A nanobody against the helical face of a DUF305 protein

A glutamate sits in the middle of this site, on a helix lined with small hydrophobic residues and charged side chains. It belongs to our target, a DUF305 domain-containing protein from Pseudomonas, and our binder is a nanobody of 113 residues. Every structure and binding outcome here is computed, not measured.

The target sequence: MKSESMPMPSEQMDHSKMDGMKKMGGMSKTGDVDYDFAANMRMHHQMAVKMAQAELKSGKNPEMLRMAKDIIAAQEKEIAVFDQWIKTNKKP

The starting nanobody: QVQLQESGGGLVQPGGSLRLSCAASGTDFGLYGAGWYRQAPGKERELVASIYFRGSTDYAESVEGRFTISRDNVKNTLYLQMNSLKPEDTAMYYCRDIITDSWGQGTQVTVSS

Predicted complex (target, then binder):
């Protein structure tokens, strides 16, 4: 995305953001702040749960293992809340 | 990578029972939340039941008391026990891993006299 010498038109910036979104799991940018928050936070939560699962499979530190379990438990419920809100408020 | 395969659908009379199964590979229902969804003809896909990492469950109001979600972590399989089936339960039923957004191909449940 960053170019030190080039002003980016919004169309070009949007394409660069889409490439970065694929690396970070894709970001919603519809301009609806509430919808974009819900969609993006859901994706970030999905990434956090995957990281916590890796800790559970290979981690050895008891405090980190406990934190991983708590992260999965809390954030998957928040994913469900985001899913329902998005369904109720979905945009075409 | 992640593969989900539903089975157990079929034709049943009102008041009957079915048990759906969802076999998983490439994911682990014991470490992630998972759920069953359904889609009737001409309708949007809707959540039926969810089960979470620590075993808590949620159900759609229309199925609560009649359906039970469960899982077997040894077989890595998700289940939906459906009792007291009604014609409005007729739909294609899908299982889903909520973390990877993976879906099965679906299994048809038809409740008809």
């Amino acid at each position: 995305m960053k170019s030190e010498s080039m002003p980016m038109p919004s169309e070009q910036m949007d394409h660069s953001k889409m490439d970065g979104m694929k690396k970070m799991g894709g970001m919603s940018k519809t301009g609806d702040v509430d919808y974009d928050f819900a969609a993006n936070m859901r994706m970030h939560h999905q990434m956090a749960v995957k990281m916590a699962q890796a800790e559970l499979k290979s981690g050895k530190n008891p405090e980190m293992l406990r934190m991983a379990k708590d992260i999965i438990a809390a954030q998957e419920k928040e994913i469900a809340v985001f899913d329902q809100w998005i369904k109720t408020n979905k945009k075409p | 990578q992640v593969q989900l395969q539903e089975s157990g659908g079929g034709l049943v009379q009102p008041g009957g029972s079915l048990r759906l199964s969802c076999a998983a590979s490439g994911t682990d229902f014991g470490l992630y939340g998972a759920g069953w969804y359904r889609q009737a003809p001409g309708k949007e896909r809707e959540l039926v039941a969810s089960i979470y990492f620590r075993g808590s469950t949620d159900y759609a109001e229309s199925v609560e008391g009649r359906f039970t979600i469960s899982r077997d972590n040894v077989k890595n399989t998700l289940y939906l026990q459906m009792n007291s089936l009604k014609p409005e339960d007729t739909a294609m039923y899908y299982c889903r891993d909520i973390i990877t957004d993976s879906w099965g191909q679906g299994t048809q449940v038809t409740v008809s006299s």

Numbering runs sequentially along each chain, without an antibody scheme. That glutamate is target E76, and it hydrogen bonds to the backbone of binder G33 and F53. The binder's CDR1 lies against target V49, Q53 and K57, CDR2 covers the stretch from K69 to A80, and CDR3 reaches R42, Q46, K50 and D83. Mutations are always in the binder, and each mutant is built on the running best and compared with it.

1. Let's talk about F53I/S56D, in CDR2. It is predicted to help binding. Isoleucine keeps the phenylalanine's contacts with target K69, I72 and A73 and adds side-chain contact with E76, while binder L31 takes over L56. Aspartate turns a hydrogen bond with target K77 into a salt bridge. Either change could be responsible, and both are carried forward.

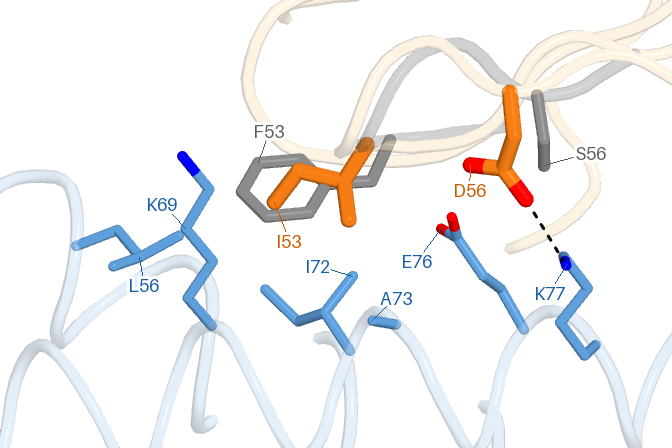
F53I/S56D near target L56, K69, I72, A73, E76 and K77, with old side chains in gray, new ones in orange and target residues in blue. Each close-up shows one of several predicted models, with close polar atoms joined by dashes; the text goes by what most predictions agree on, which may be fewer bonds.

2. Relative to the running best, G33A/T100Q makes the predicted interaction neither stronger nor weaker. In CDR1, alanine keeps the backbone bond to target E76 and adds a methyl group against it. In CDR3, glutamine only grazes Q46 and K50. That loop gains backbone bonds to target R42 but loses the salt bridge from binder D101, perhaps an even trade. The running best stays.

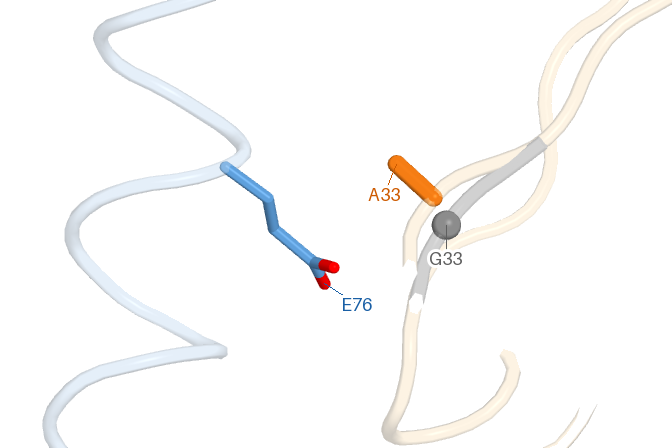
G33A beside target E76.

3. Predicted binding after Y32S: improved. The CDR1 tyrosine rested against target Q53. Serine hydrogen bonds to it instead, as does the backbone of binder L31, so removing the ring may let the loop settle closer. The backbone of binder I98 and I99 also engages target R42. We keep Y32S.

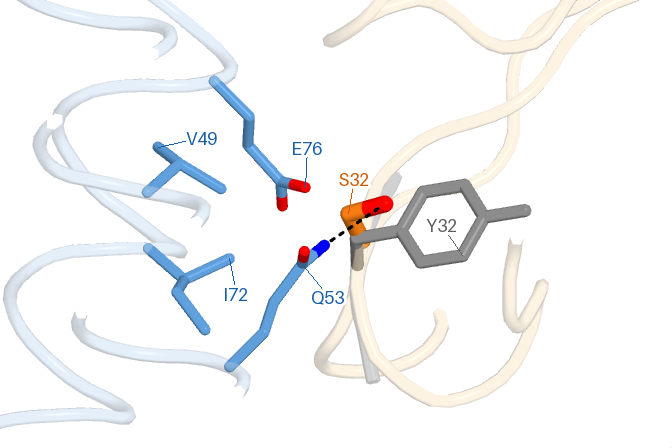
Y32S among target V49, Q53, I72 and E76.

4. Now we look at G33P/R96M. Predicted call: essentially no effect on binding. Proline touches target E76 but has no amide hydrogen to donate. Methionine in CDR3 gives up a salt bridge with target D83, yet also removes a positive charge near R42. These effects may cancel, and neither mutation is kept.

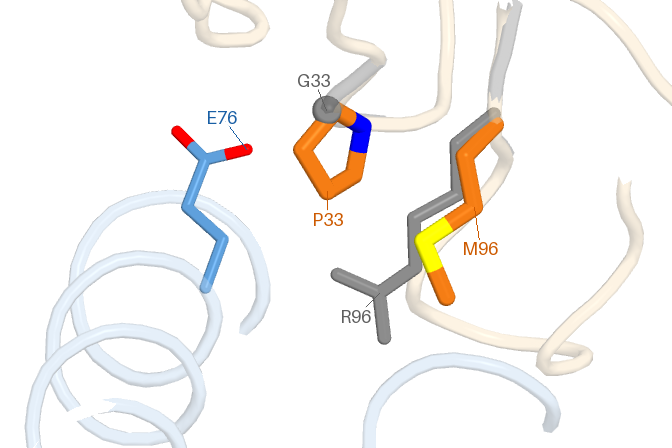
G33P/R96M with target E76, the old binder laid onto the new pose.

5. Let's talk about R54S. It is predicted to hurt binding badly. This CDR2 arginine forms a salt bridge with target D70 and lies across A73. With serine, the complex can no longer be modelled with confidence. Serine has neither the reach nor the charge, which suggests the arginine is an anchor. It stays.

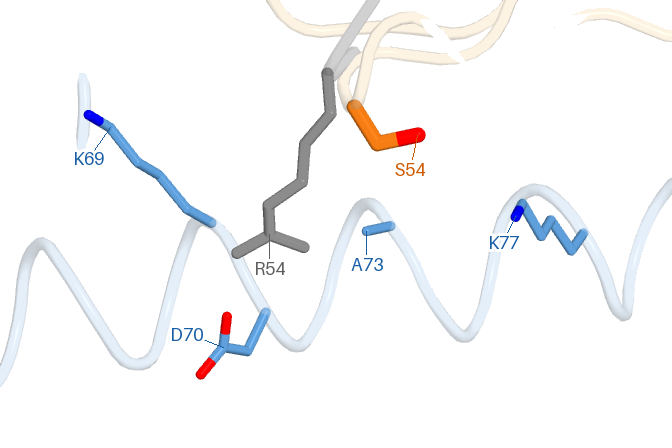
R54S near target K69, D70, A73 and K77.

6. Relative to the running best, I53T/I99V leaves predicted binding about the same. Threonine loses target K69 and A73, but holds I72 and adds a hydrogen bond to E76. Valine in CDR3 trades contact with E76 for I79. Both retain isoleucine's branch at the beta carbon, which may explain the tolerance. We keep the isoleucines.

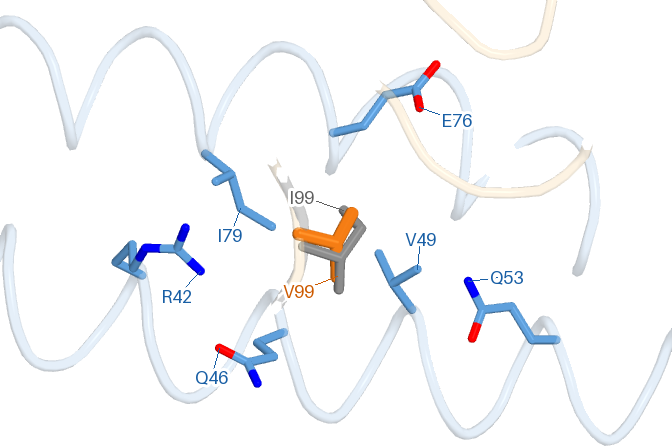
I99V among target R42, Q46, V49, Q53, E76 and I79.

7. Predicted binding after I99L: reduced. Leucine still meets target R42, Q46 and V49, but loses E76 without picking up I79 as valine did. It is the same size as isoleucine, so the position of the branch probably matters. We discard it.

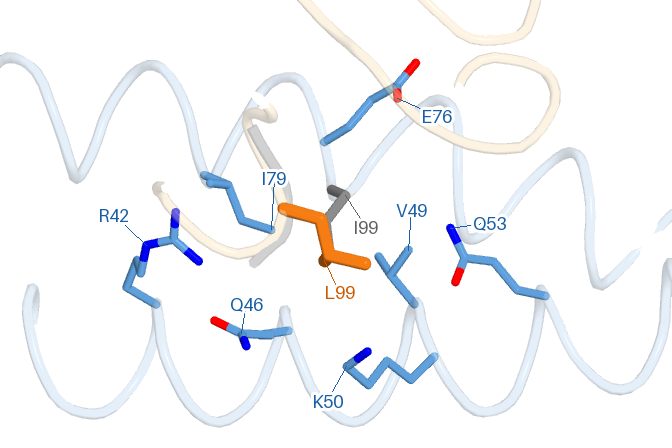
I99L among target R42, Q46, V49, K50, Q53, E76 and I79.

8. Next comes L31R/I53Y/R54G. Predicted call: greatly reduces binding. No reliable arrangement of the complex emerges. Arginine replaces a leucine nestled against target L56 and K57, and tyrosine adds bulk near I72. Losing the arginine that pairs with target D70 could suffice, as R54S suggests, so we cannot judge the other mutations. None is kept.

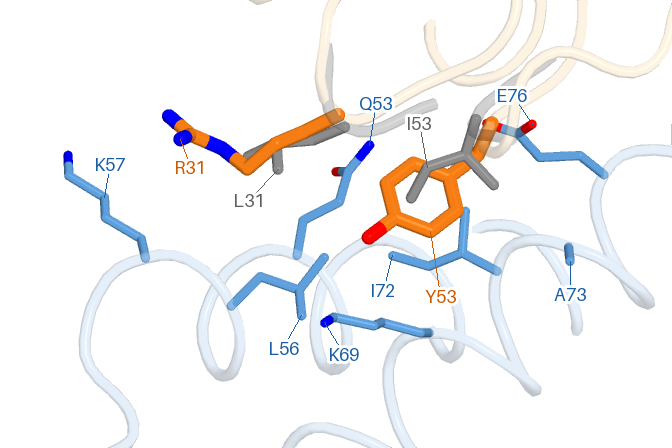
L31R and I53Y near target Q53, L56, K57, K69, I72, A73 and E76.

9. Let's talk about Y52H/T100Y. It is expected to hurt binding severely. Histidine in CDR2 still touches target E76 and K77, and the new tyrosine reaches K50. CDR3 loses its backbone bonds to R42, but so it did with G33P/R96M, at no overall cost. The contacts don't explain this drop, and the running best stands.

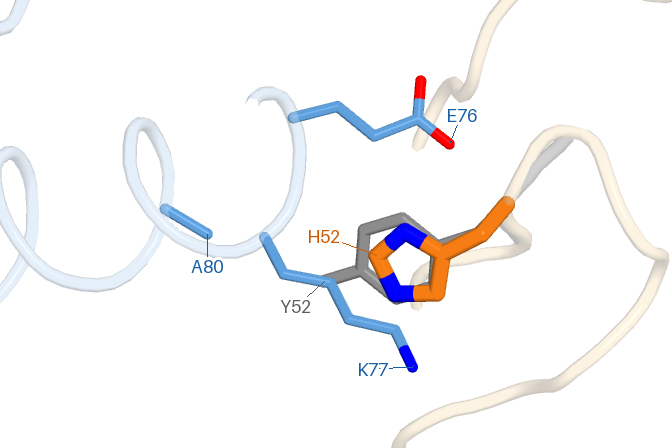
Y52H beside target E76, K77 and A80.

10. Relative to the running best, I99H makes the predicted interaction weaker. Histidine retains target V49 and hydrogen bonds to Q53, but leaves E76, and its backbone bond moves from R42 to Q46. New polar contacts apparently cannot replace the fit of a compact, branched hydrophobe. Isoleucine stays.

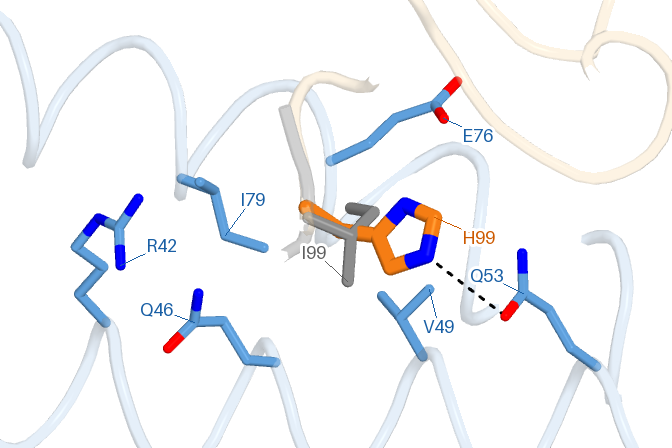
I99H among target R42, Q46, V49, Q53, E76 and I79.

11. Predicted binding after G30E/S32G/Y52F: improved. Glutamate makes no lasting contact, glycine gives up the serine's bond to target Q53, and phenylalanine lies against E76 and K77 as tyrosine did. The new feature is a salt bridge from binder D28 to target K57, perhaps because CDR1 can rearrange. We cannot divide the credit, and all three mutations go forward.

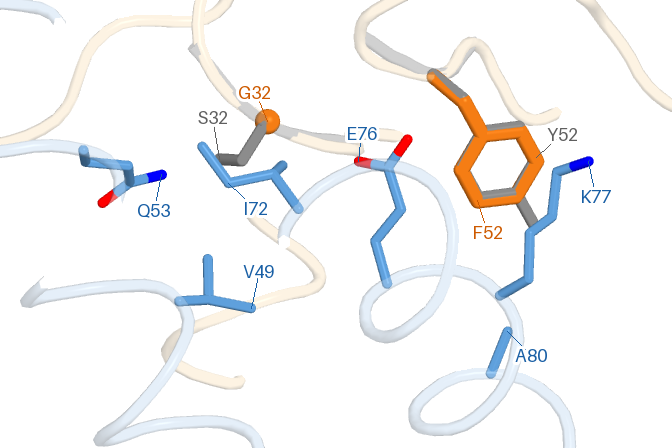
S32G and Y52F near target V49, Q53, I72, E76, K77 and A80.

12. We turn to D56F/D101S. Predicted call: sharply reduces binding. The nanobody's placement becomes uncertain. Phenylalanine cannot form the salt bridge with target K77, whereas binder D101 was only brushing R42. That makes position 56 the likelier cause, though it isn't isolated. Both aspartates stay.

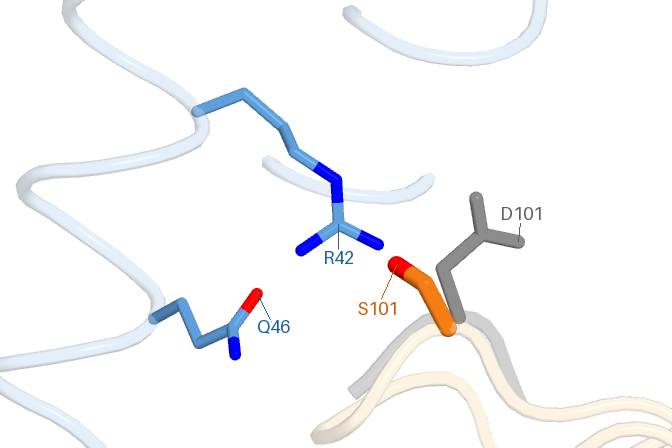
D101S near target R42 and Q46, the mutant laid onto the earlier design's pose.

13. Let's talk about I53K. It is predicted to do great harm to binding, and no dependable model of the complex results. Isoleucine sits against target I72, A73 and the side chains of K69 and E76. Lysine plausibly fails by bringing a flexible, charged group into that largely nonpolar patch, close to K69. We drop it.

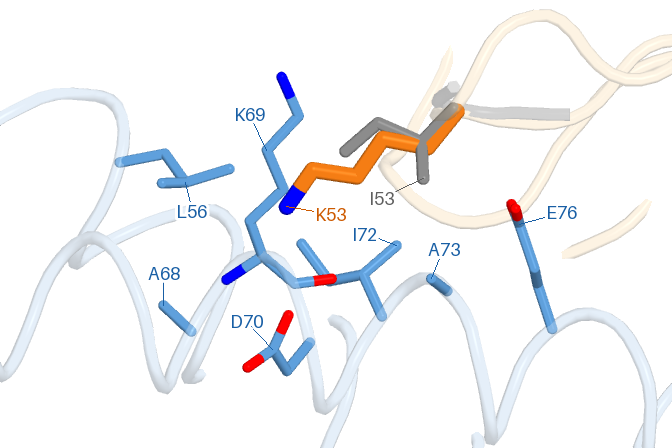
I53K near target L56, A68, K69, D70, I72, A73 and E76, the mutant laid onto the earlier design's pose.

14. Relative to the running best, I53S makes the predicted interaction far weaker. Serine hydrogen bonds to target E76 but loses all of isoleucine's packing, and the links to K57 and R42 go too. Threonine, tolerated alongside I99V, made the same bond while still touching I72, so nonpolar contact seems to be what counts. Isoleucine remains.

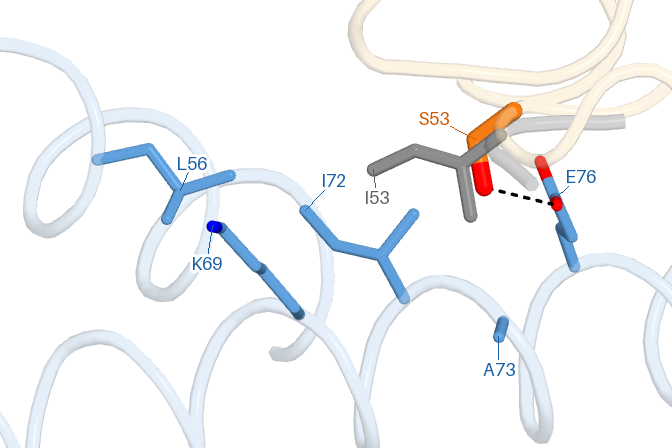
I53S near target L56, K69, I72, A73 and E76.

15. Predicted binding after D28W/R54H/I99Q: greatly reduced. There is no trustworthy complex to inspect. The mutations remove the acid paired with target K57, the arginine paired with D70 and the hydrophobe against V49. Any could contribute, and positions 54 and 99 have each proved sensitive alone. None goes forward.

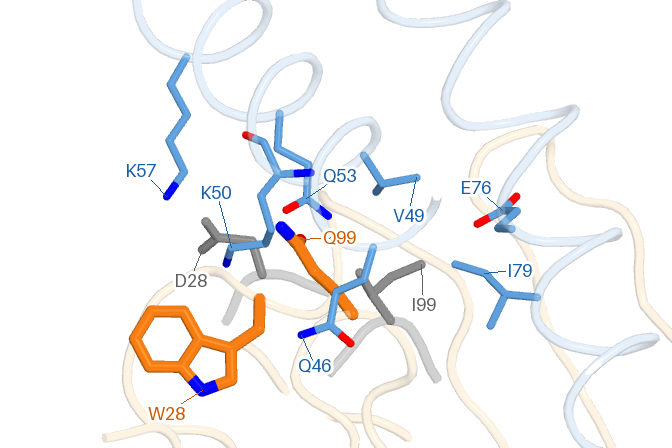
D28W and I99Q near target Q46, V49, K50, Q53, K57, E76 and I79, the mutant laid onto the earlier design's pose.

16. We look again at G33A/T100Q, on the current running best. Predicted call: enhances binding. Alanine again adds contact with target E76. This time glutamine lies firmly against K50, where threonine only skimmed Q46, and the backbone of binder I99 gains a bond to Q46. The intervening changes at positions 30, 32 and 52 may let this pair fit better. We keep both.

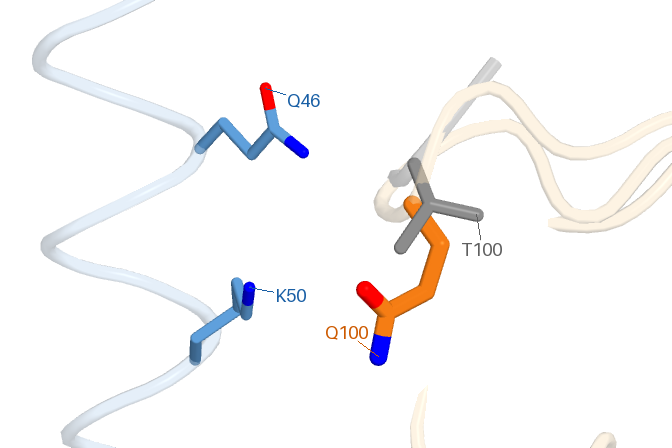
T100Q beside target Q46 and K50.

17. Let's talk about F52M/R96L/D101E. It is predicted to hurt binding heavily, leaving the docking unresolved. Methionine replaces a flat ring against target E76, K77 and A80, leucine cannot pair with D83, and glutamate lengthens a side chain near R42. Losing binder R96 was tolerated in an earlier mutant, which hints at the ring without proving it. The running best holds.

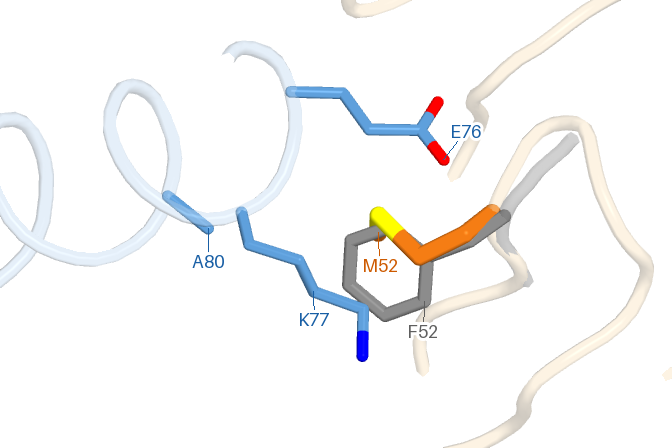
F52M near target E76, K77 and A80, the mutant laid onto the earlier design's pose.

18. Relative to the running best, I99K/D101N makes the predicted interaction much weaker, with no convincing placement of the binder. Lysine replaces the isoleucine against target V49 and E76, and asparagine removes a negative charge near R42. Making CDR3 more positive beside target R42 and K50 may compound the lost packing. Neither is kept.

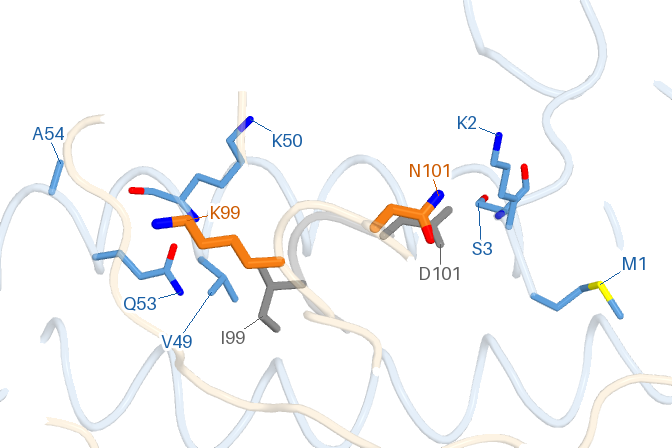
I99K/D101N with target M1, K2, S3, V49, K50, Q53 and A54, the mutant laid onto the earlier design's pose.

The overall best is mutant 16, which differs from the start by G30E/Y32G/G33A/Y52F/F53I/S56D/T100Q. Its interface is modelled with confidence, and it is predicted to bind far better than the starting nanobody.

Its sequence: QVQLQESGGGLVQPGGSLRLSCAASGTDFELGAAGWYRQAPGKERELVASIFIRGDTDYAESVEGRFTISRDNVKNTLYLQMNSLKPEDTAMYYCRDIIQDSWGQGTQVTVSS

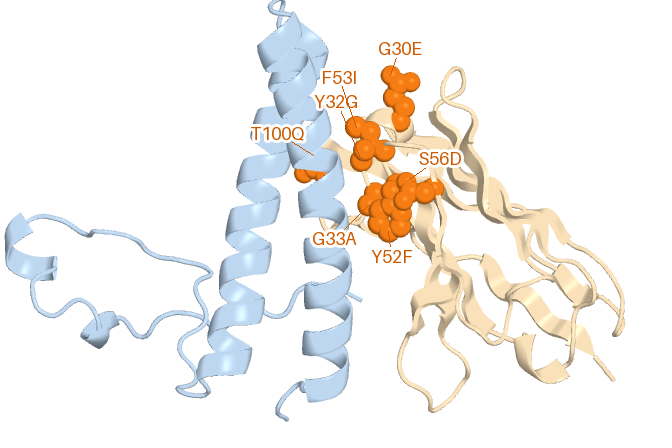
The final complex, with the target in pale blue, the binder in pale orange and side chains that differ from the start as orange spheres.

So what does this target want? The predictions favor backbone hydrogen bonds to target E76 from binder positions 33 and 53, surrounded by close packing. That means isoleucine at 53 against I72 and A73, a beta-branched hydrophobe at 99 against V49, phenylalanine at 52 against K77 and A80, and leucine at 31 against L56. Small residues suit 32 and 33, and glutamine at 100 reaches K50 in the final design.

Around that core, they favor complementary charges: above all binder R54 for target D70, with D56 for K77 and D28 for K57 less firmly established. They argue against shortening R54, putting lysine or serine at 53, or putting leucine or histidine at 99. At those last two positions, a new hydrogen bond is not expected to repay the loss of a snug nonpolar fit.